Substitutions in an antibody Fv against a Costars domain protein

The target was a Costars domain-containing protein from Sar, possibly a single domain of a longer chain. The site was mostly loop, with a helix alongside.

Target sequence: MQDKINDEIEELKKDIQRLGKKNTLGKFSVPFGQLFDDEKAQQYYEALVGTLKAAKKQGVVDFQGQILLKGQHDKIEIILNQE

Starting Fv: VH: DVQLQESGPSLVKPSQTLSLTCSVTGDSVGSSVWSWIRKFPGNRLEYMGYVADDGNTFYNPSLKSRISITRDTSKNQYYLDLNSVTTEDTATYYCANSVGDYWGQGTLVTVSA VL: DIVLTQSPATLSVTPGNSVSLSCRASQSIYALLHWYQQKSHESPRLLIKFASELQSGIPSRFSGSGSGTDFTLSINSVETEDFGMYFCQQSYNELFTFGGGTKLEIK

A model of the two together, with the target as the first chain:
Amino acid sequence: MQDKINDEIEELKKDIQRLGKKNTLGKFSVPFGQLFDDEKAQQYYEALVGTLKAAKKQGVVDFQGQILLKGQHDKIEIILNQE
Amino acid sequence: DVQLQESGPSLVKPSQTLSLTCSVTGDSVGSSVWSWIRKFPGNRLEYMGYVADDGNTFYNPSLKSRISITRDTSKNQYYLDLNSVTTEDTATYYCANSVGDYWGQGTLVTVSA
Amino acid sequence: DIVLTQSPATLSVTPGNSVSLSCRASQSIYALLHWYQQKSHESPRLLIKFASELQSGIPSRFSGSGSGTDFTLSINSVETEDFGMYFCQQSYNELFTFGGGTKLEIK
Repeated sequence: MQDKINDEIEELKKDIQRLGKKNTLGKFSVPFGQLFDDEKAQQYYEALVGTLKAAKKQGVVDFQGQILLKGQHDKIEIILNQE
Repeated sequence: DVQLQESGPSLVKPSQTLSLTCSVTGDSVGSSVWSWIRKFPGNRLEYMGYVADDGNTFYNPSLKSRISITRDTSKNQYYLDLNSVTTEDTATYYCANSVGDYWGQGTLVTVSA
Repeated sequence: DIVLTQSPATLSVTPGNSVSLSCRASQSIYALLHWYQQKSHESPRLLIKFASELQSGIPSRFSGSGSGTDFTLSINSVETEDFGMYFCQQSYNELFTFGGGTKLEIK
């Protein structure tokens, strides 16, 4: 369980860099909806929002708000803090 | 073009279950997040809950023991069940997508003996 | 629960004048605040998402501002079709609470 989540968090770093763009602070950032809709991400992550929440708790990513709901939060930026 | 339409009874007796259907066209119920909202007399809106694209639900804690939101992807419909209603549940009930850009027309449900 | 307090409860305005409607959150919700209009006998209509993002088909006389706890919906040169209820809603957490509403009515 924890090993799988950690593996997904390491892959999440790569996917944010692959899909995202550097923001004004020089950090990779991708809209949640874009990450959610990505075909590789859809096949790889068992529960993407769960992985994102765990990554935020570890300081690997940041995003505004307490939840990410497809549609409602598609424009929320997922910011990569630890490459 | 997404359209939502509520259907169900307009009058329910106290202690009964209020059951509503939202019929969706122009989008798949299984691929989006869908909400129920109600408007009380006096123009107060209450968010009731949602069913998400993965089938997970959220319910307003004030309703959690009485509310159920389910879906049937083969019929492209989702549902509200509200148990043990009282006159305080009298409201206009709306279905809407979670983004909030598509709403049904609303259906008035009166709870009266 | 995140409480959204809208003020004033009722706002009377002569068409052609400009108004501002307030929504205050009980805690910071960043910019995860949305504005709806609801006219009599109609469903709510989304005007603004994320505090300031004007939705397609909404007249440019509507604008939104604010972040954190204090948010404003502005209507420049109110038109007769603008009268009705205005609600704010937050999407910071799963309970997408609405404000109590502001009624915009003709003076």

Residues are numbered sequentially along each chain, not by an antibody scheme. The site ran from Q64 to I76 of the target, near its helical F36, and mixed polar side chains with the hydrophobic I67, L69 and I76. All structures and binding changes described here were predicted by computation, and none was measured. Each step modified the baseline, meaning the best design up to that point.

Step 1. Heavy-chain D53E left the modelled interaction about the same, and the baseline stood. This CDR-H2 residue only grazed the target's F36 and K70, whether it was aspartate or glutamate. Lengthening the acid produced no salt bridge to the lysine.

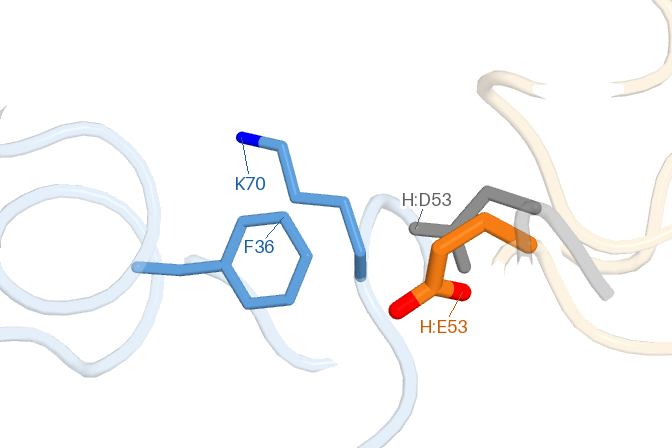
Heavy-chain D53E beside target F36 and K70, with the old side chain in gray, the new one in orange and target residues in blue. Each close-up shows one of several predicted models, with close polar atoms joined by dashes; the description keeps to bonds found in a majority of the models.

Step 2. Light-chain Y92S weakened the modelled interaction and was dropped. The CDR-L3 tyrosine had packed against the target's G65 and Q66 while making a main-chain hydrogen bond to the backbone of Q66. The serine variant could not be placed reliably, so its contacts were unknown. A ring can lie over the backbone exposed at a glycine, and serine probably offered too little surface to do so.

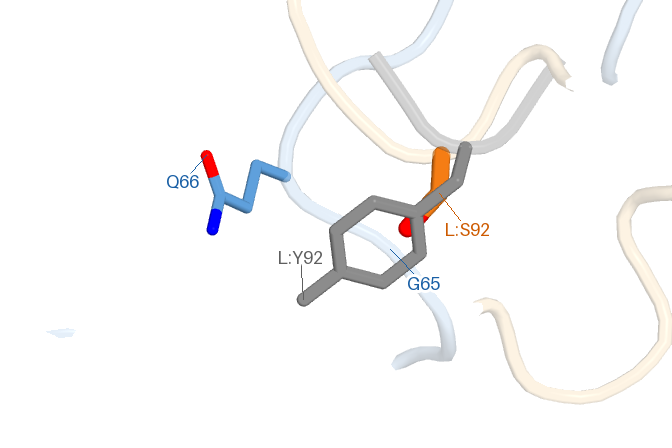
Light-chain Y92S with target G65 and Q66.

Step 3. With light-chain S91D, the modelled interaction got stronger, and this became the baseline. The CDR-L3 serine had hydrogen-bonded to the target's Q72 and, through its backbone, to H73. Aspartate kept those bonds and added a side-chain bond to H73, while heavy-chain S98 gained one to Q72. A carboxylate can accept hydrogen bonds from glutamine and histidine together, which plausibly outweighed the loss of some packing, including heavy-chain V33 against target L69.

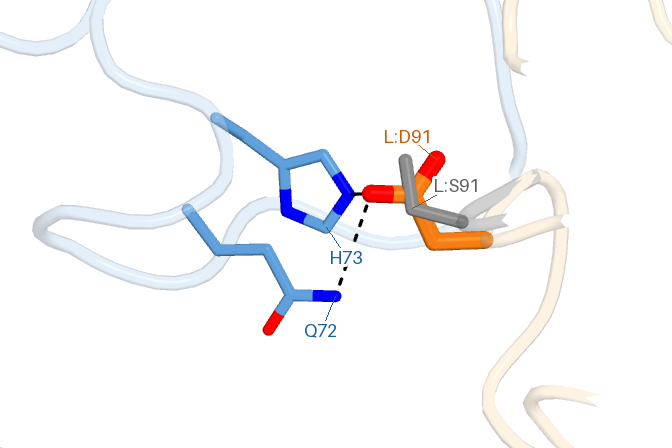
Light-chain S91D with target Q72 and H73.

Step 4. Heavy-chain D53E/light-chain Y92W gave a weaker modelled interaction, and neither substitution was kept. Heavy-chain E53 remained peripheral, brushing the target's K70 as well as F36. Tryptophan preserved the tyrosine's packing on target G65 and Q66 and its backbone bond, so the contacts did not explain the decline. D53E had been neutral alone, which cast suspicion on the tryptophan, although that test used an earlier baseline.

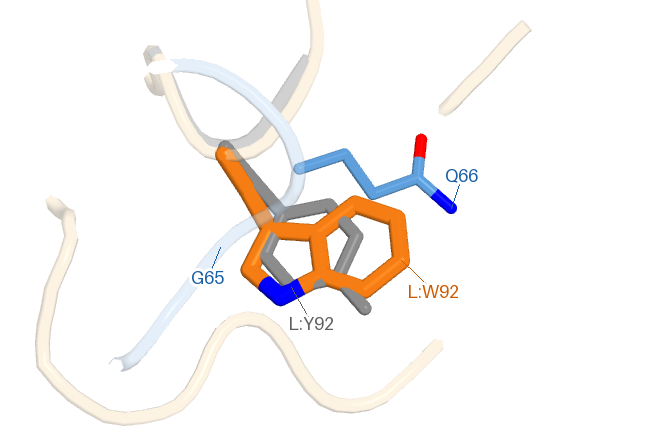
Light-chain Y92W with target G65 and Q66.

Step 5. The modelled interaction became far weaker with heavy-chain S98N/light-chain D91Q, and the pair was discarded. Heavy-chain S98, in CDR-H3, had hydrogen-bonded to the target's Q72, and light-chain D91 to Q72 and H73. No trustworthy bound structure emerged for the variant. Larger side chains and the loss of a charge may have disrupted this polar cluster, but the blame could not be assigned to either substitution.

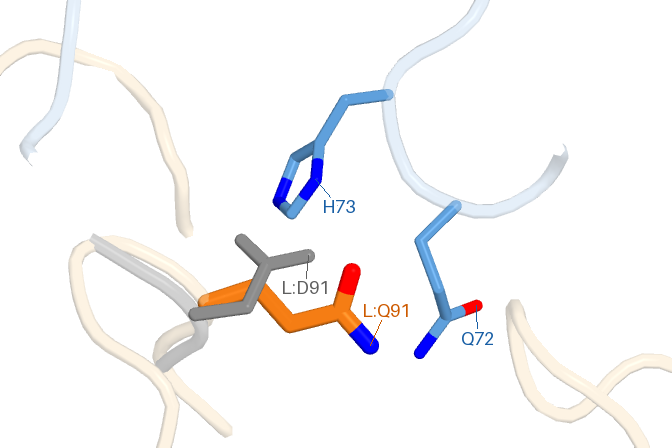
Light-chain D91Q with target Q72 and H73.

Step 6. Light-chain Y92I made the modelled interaction weaker, leaving the baseline unchanged. Isoleucine retained the backbone bond to the target's Q66 and still touched G65, but neither it nor light-chain N93 packed on Q66 any longer. Light-chain E53 gained packing on target K75, and F96 on target I67, evidently without compensating. A branched side chain seemed a poor replacement for the flat ring.

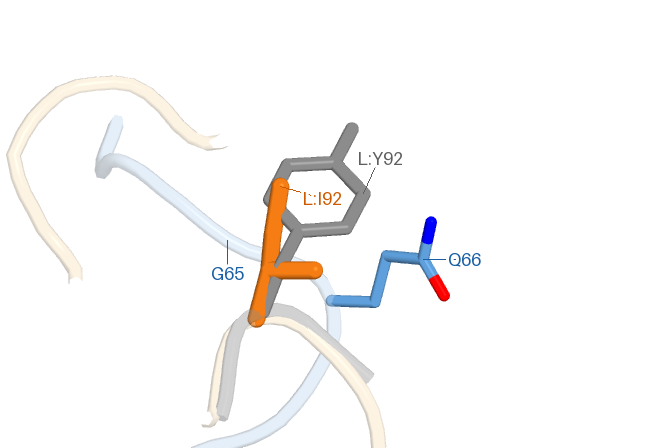
Light-chain Y92I with target G65 and Q66.

Step 7. Light-chain Y30E strengthened the modelled interaction and was carried forward. The CDR-L1 tyrosine had simply packed against the target's Q64. Glutamate did so too, and also hydrogen-bonded to the backbone of G65, whose amide NH would be a natural partner for a carboxylate. The backbone of light-chain A31 now bonded to target Q64, light-chain F50 shifted its packing from target K75 to I76, and light-chain F96 picked up target I67. The added polar anchoring was the likely benefit.

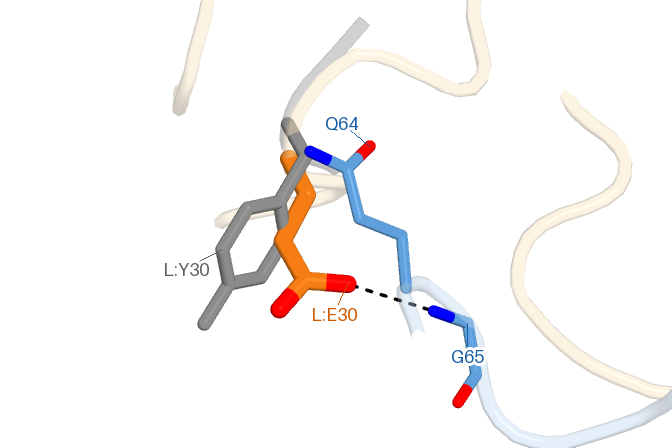
Light-chain Y30E with target Q64 and G65.

Step 8. After light-chain F96W, the modelled interaction was weaker, so phenylalanine stayed. Either ring at this CDR-L3 position packed on the target's I67, L69 and Q72. With tryptophan, however, heavy-chain S98 lost its hydrogen bond to Q72, and light-chain D91 its backbone bond to target H73. The larger ring may have crowded its polar neighbours.

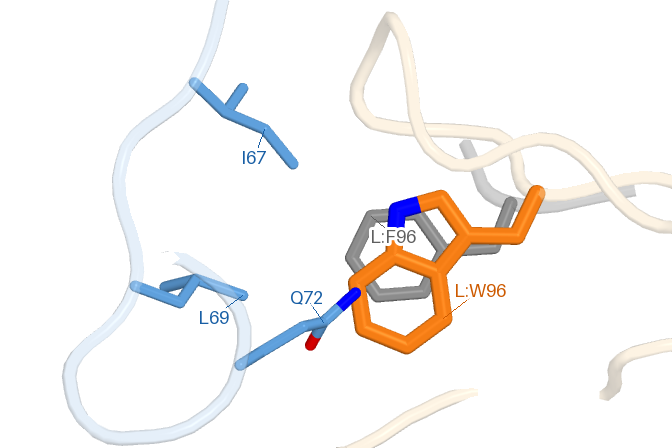
Light-chain F96W with target I67, L69 and Q72.

Step 9. Light-chain L32S also weakened the modelled interaction and was set aside. The CDR-L1 leucine had packed on the target's Q64 and I76, whereas serine made only a hydrogen bond to Q64. Light-chain F50 gained contact with target H73, but light-chain D91 lost its backbone bond to that residue and light-chain N93 came away from target Q66. The new bond apparently did not repay the loss of hydrophobic cover over I76.

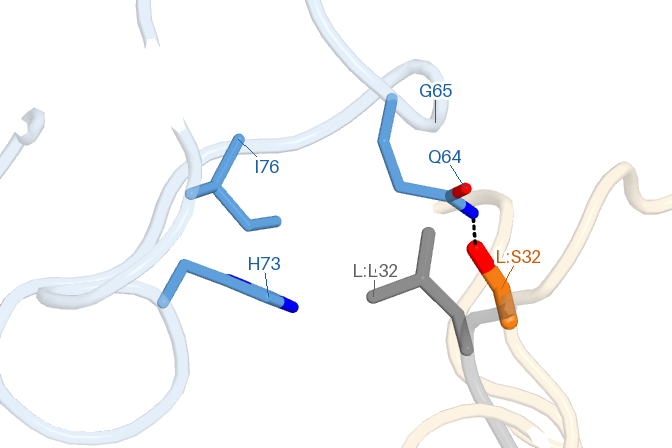
Light-chain L32S with target Q64, G65, H73 and I76.

Step 10. A weaker modelled interaction followed light-chain Y92V, which was not retained. Valine kept the backbone bond and packing with the target's Q66 but did not reach G65, and light-chain N93 again lost its contact with Q66. As with isoleucine, the backbone bond survived, suggesting that the shape of the tyrosine side chain mattered in its own right.

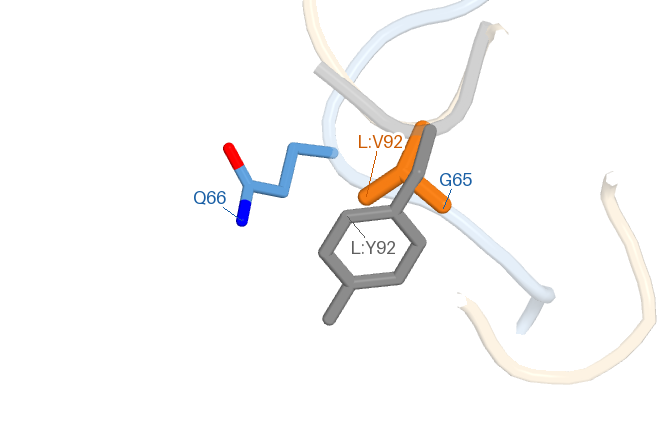
Light-chain Y92V with target G65 and Q66.

Step 11. Light-chain F96Q made no appreciable difference to the modelled interaction, and the baseline stood. Glutamine exchanged the ring's packing on target I67, L69 and Q72 for a hydrogen bond to Q72, which may have balanced the loss. Light-chain D91 gave up its backbone bond to target H73 here too, so losing that bond could not by itself explain the results of steps 8 and 9.

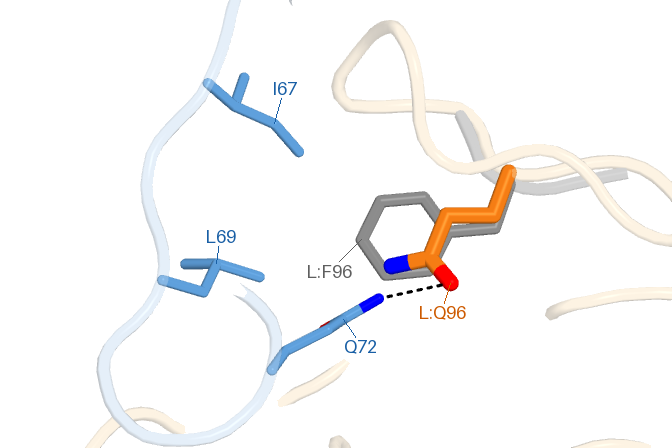
Light-chain F96Q with target I67, L69 and Q72.

Step 12. Light-chain L32F/E53L weakened the modelled interaction, and both substitutions were dropped. Phenylalanine extended the leucine's contacts from target Q64 and I76 to G65 and H73, but light-chain A31 lost its backbone bond to Q64. In CDR-L2, the salt bridge from E53 to target K75 gave way to simple packing. Losing the charge pair was a plausible cause, as was crowding by the ring, and the step did not separate them.

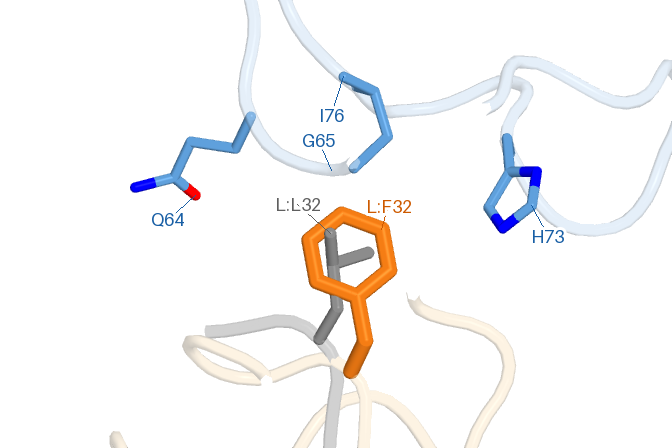
Light-chain L32F with target Q64, G65, H73 and I76.

Step 13. Heavy-chain V99P/light-chain A31T made the modelled interaction stronger and formed the new baseline. In CDR-L1, threonine kept the alanine's backbone bond to target Q64, adding a side-chain hydrogen bond and packing. In CDR-H3, valine had packed on target G71, while proline only skimmed G71 and Q72. Heavy-chain V33 gained packing on target L69 and Q72, and heavy-chain S98 gained G71 but lost its bond to Q72. Light-chain D91 and F96 stopped packing on target H73 and I67, respectively. Threonine's hold on Q64 or a stiffer, proline-containing loop could have helped, but neither was tested alone.

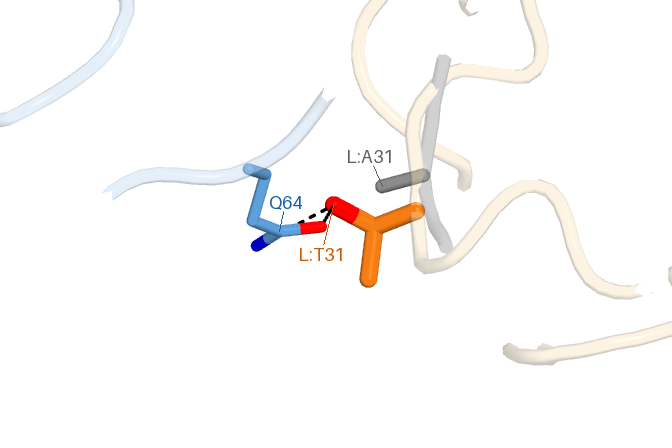
Light-chain A31T with target Q64.

Step 14. With light-chain F96L, the modelled interaction got weaker, and the baseline was kept. Phenylalanine had packed on the target's Q72, but leucine made no lasting contact. Heavy-chain V33 lost its packing on target L69 and Q72, and heavy-chain D53 on K70. New hydrogen bonds from heavy-chain S98 to target Q72 and the K70 backbone, and packing of light-chain D91 on target H73, did not rescue it. Taken with steps 8 and 11, this suggested that the position needed to engage Q72 without excess bulk.

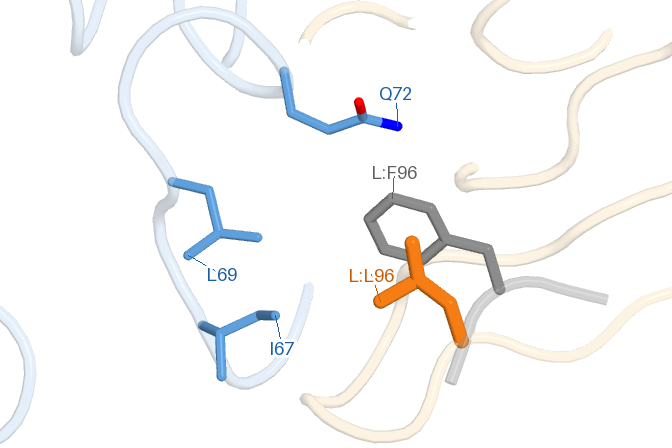
Light-chain F96L with target I67, L69 and Q72.

Step 15. The modelled interaction was essentially unchanged by light-chain E30D, so glutamate remained. Aspartate reproduced the packing on target Q64 and the hydrogen bond to the G65 backbone. The carboxylate appeared to matter more than the length of its side chain.

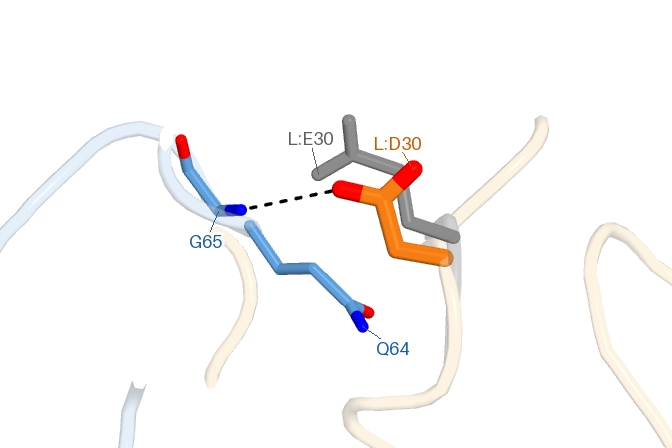
Light-chain E30D with target Q64 and G65.

Step 16. Heavy-chain F58Y/light-chain I29V left the modelled interaction about level and was not adopted. These positions, in CDR-H2 and CDR-L1 respectively, made no persistent contact with the target before or after, consistent with conservative changes having little effect there.

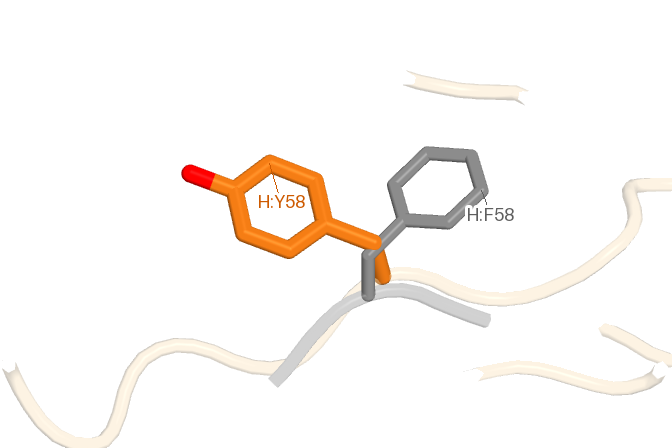
Heavy-chain F58Y, with no target residue near enough to be drawn.

The best design was the baseline from step 13, carrying heavy-chain V99P and light-chain Y30E/A31T/S91D. Its modelled interaction was far stronger than that of the starting Fv, and its interface was predicted with confidence.

Final Fv: VH: DVQLQESGPSLVKPSQTLSLTCSVTGDSVGSSVWSWIRKFPGNRLEYMGYVADDGNTFYNPSLKSRISITRDTSKNQYYLDLNSVTTEDTATYYCANSPGDYWGQGTLVTVSA VL: DIVLTQSPATLSVTPGNSVSLSCRASQSIETLLHWYQQKSHESPRLLIKFASELQSGIPSRFSGSGSGTDFTLSINSVETEDFGMYFCQQDYNELFTFGGGTKLEIK

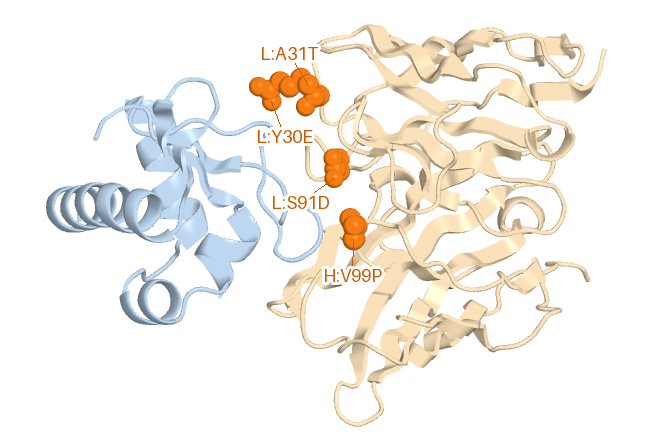
The final complex, with the target in pale blue, the binder in pale orange and side chains that differ from the start as orange spheres.

The predictions favored a binder that met this loop with well-placed hydrogen bonds, mostly from the light chain. They favored aspartate at light-chain 91 for the target's Q72 and H73, and either acid at light-chain 30 for the G65 backbone. Threonine at light-chain 31 fitted target Q64, although its benefit was seen only together with heavy-chain P99. Around these, the preferred designs kept light-chain Y92 over target G65 and Q66, light-chain L32 against target I76, and the salt bridge from light-chain E53 to target K75. Light-chain 96 suited phenylalanine against target Q72, with glutamine comparable on the baseline where it was tried. Heavy-chain V33 and Y50 covered target L69 in the final model but were never varied.

The predictions argued against replacing light-chain Y92 with small or branched residues, and probably tryptophan. They also disfavored serine at light-chain 32, tryptophan or leucine at light-chain 96, the light-chain L32F/E53L pair and, most sharply, heavy-chain S98N/light-chain D91Q. Conservative changes at the margins brought no predicted gain, and an added hydrogen bond was no assurance of one when packing was given up for it.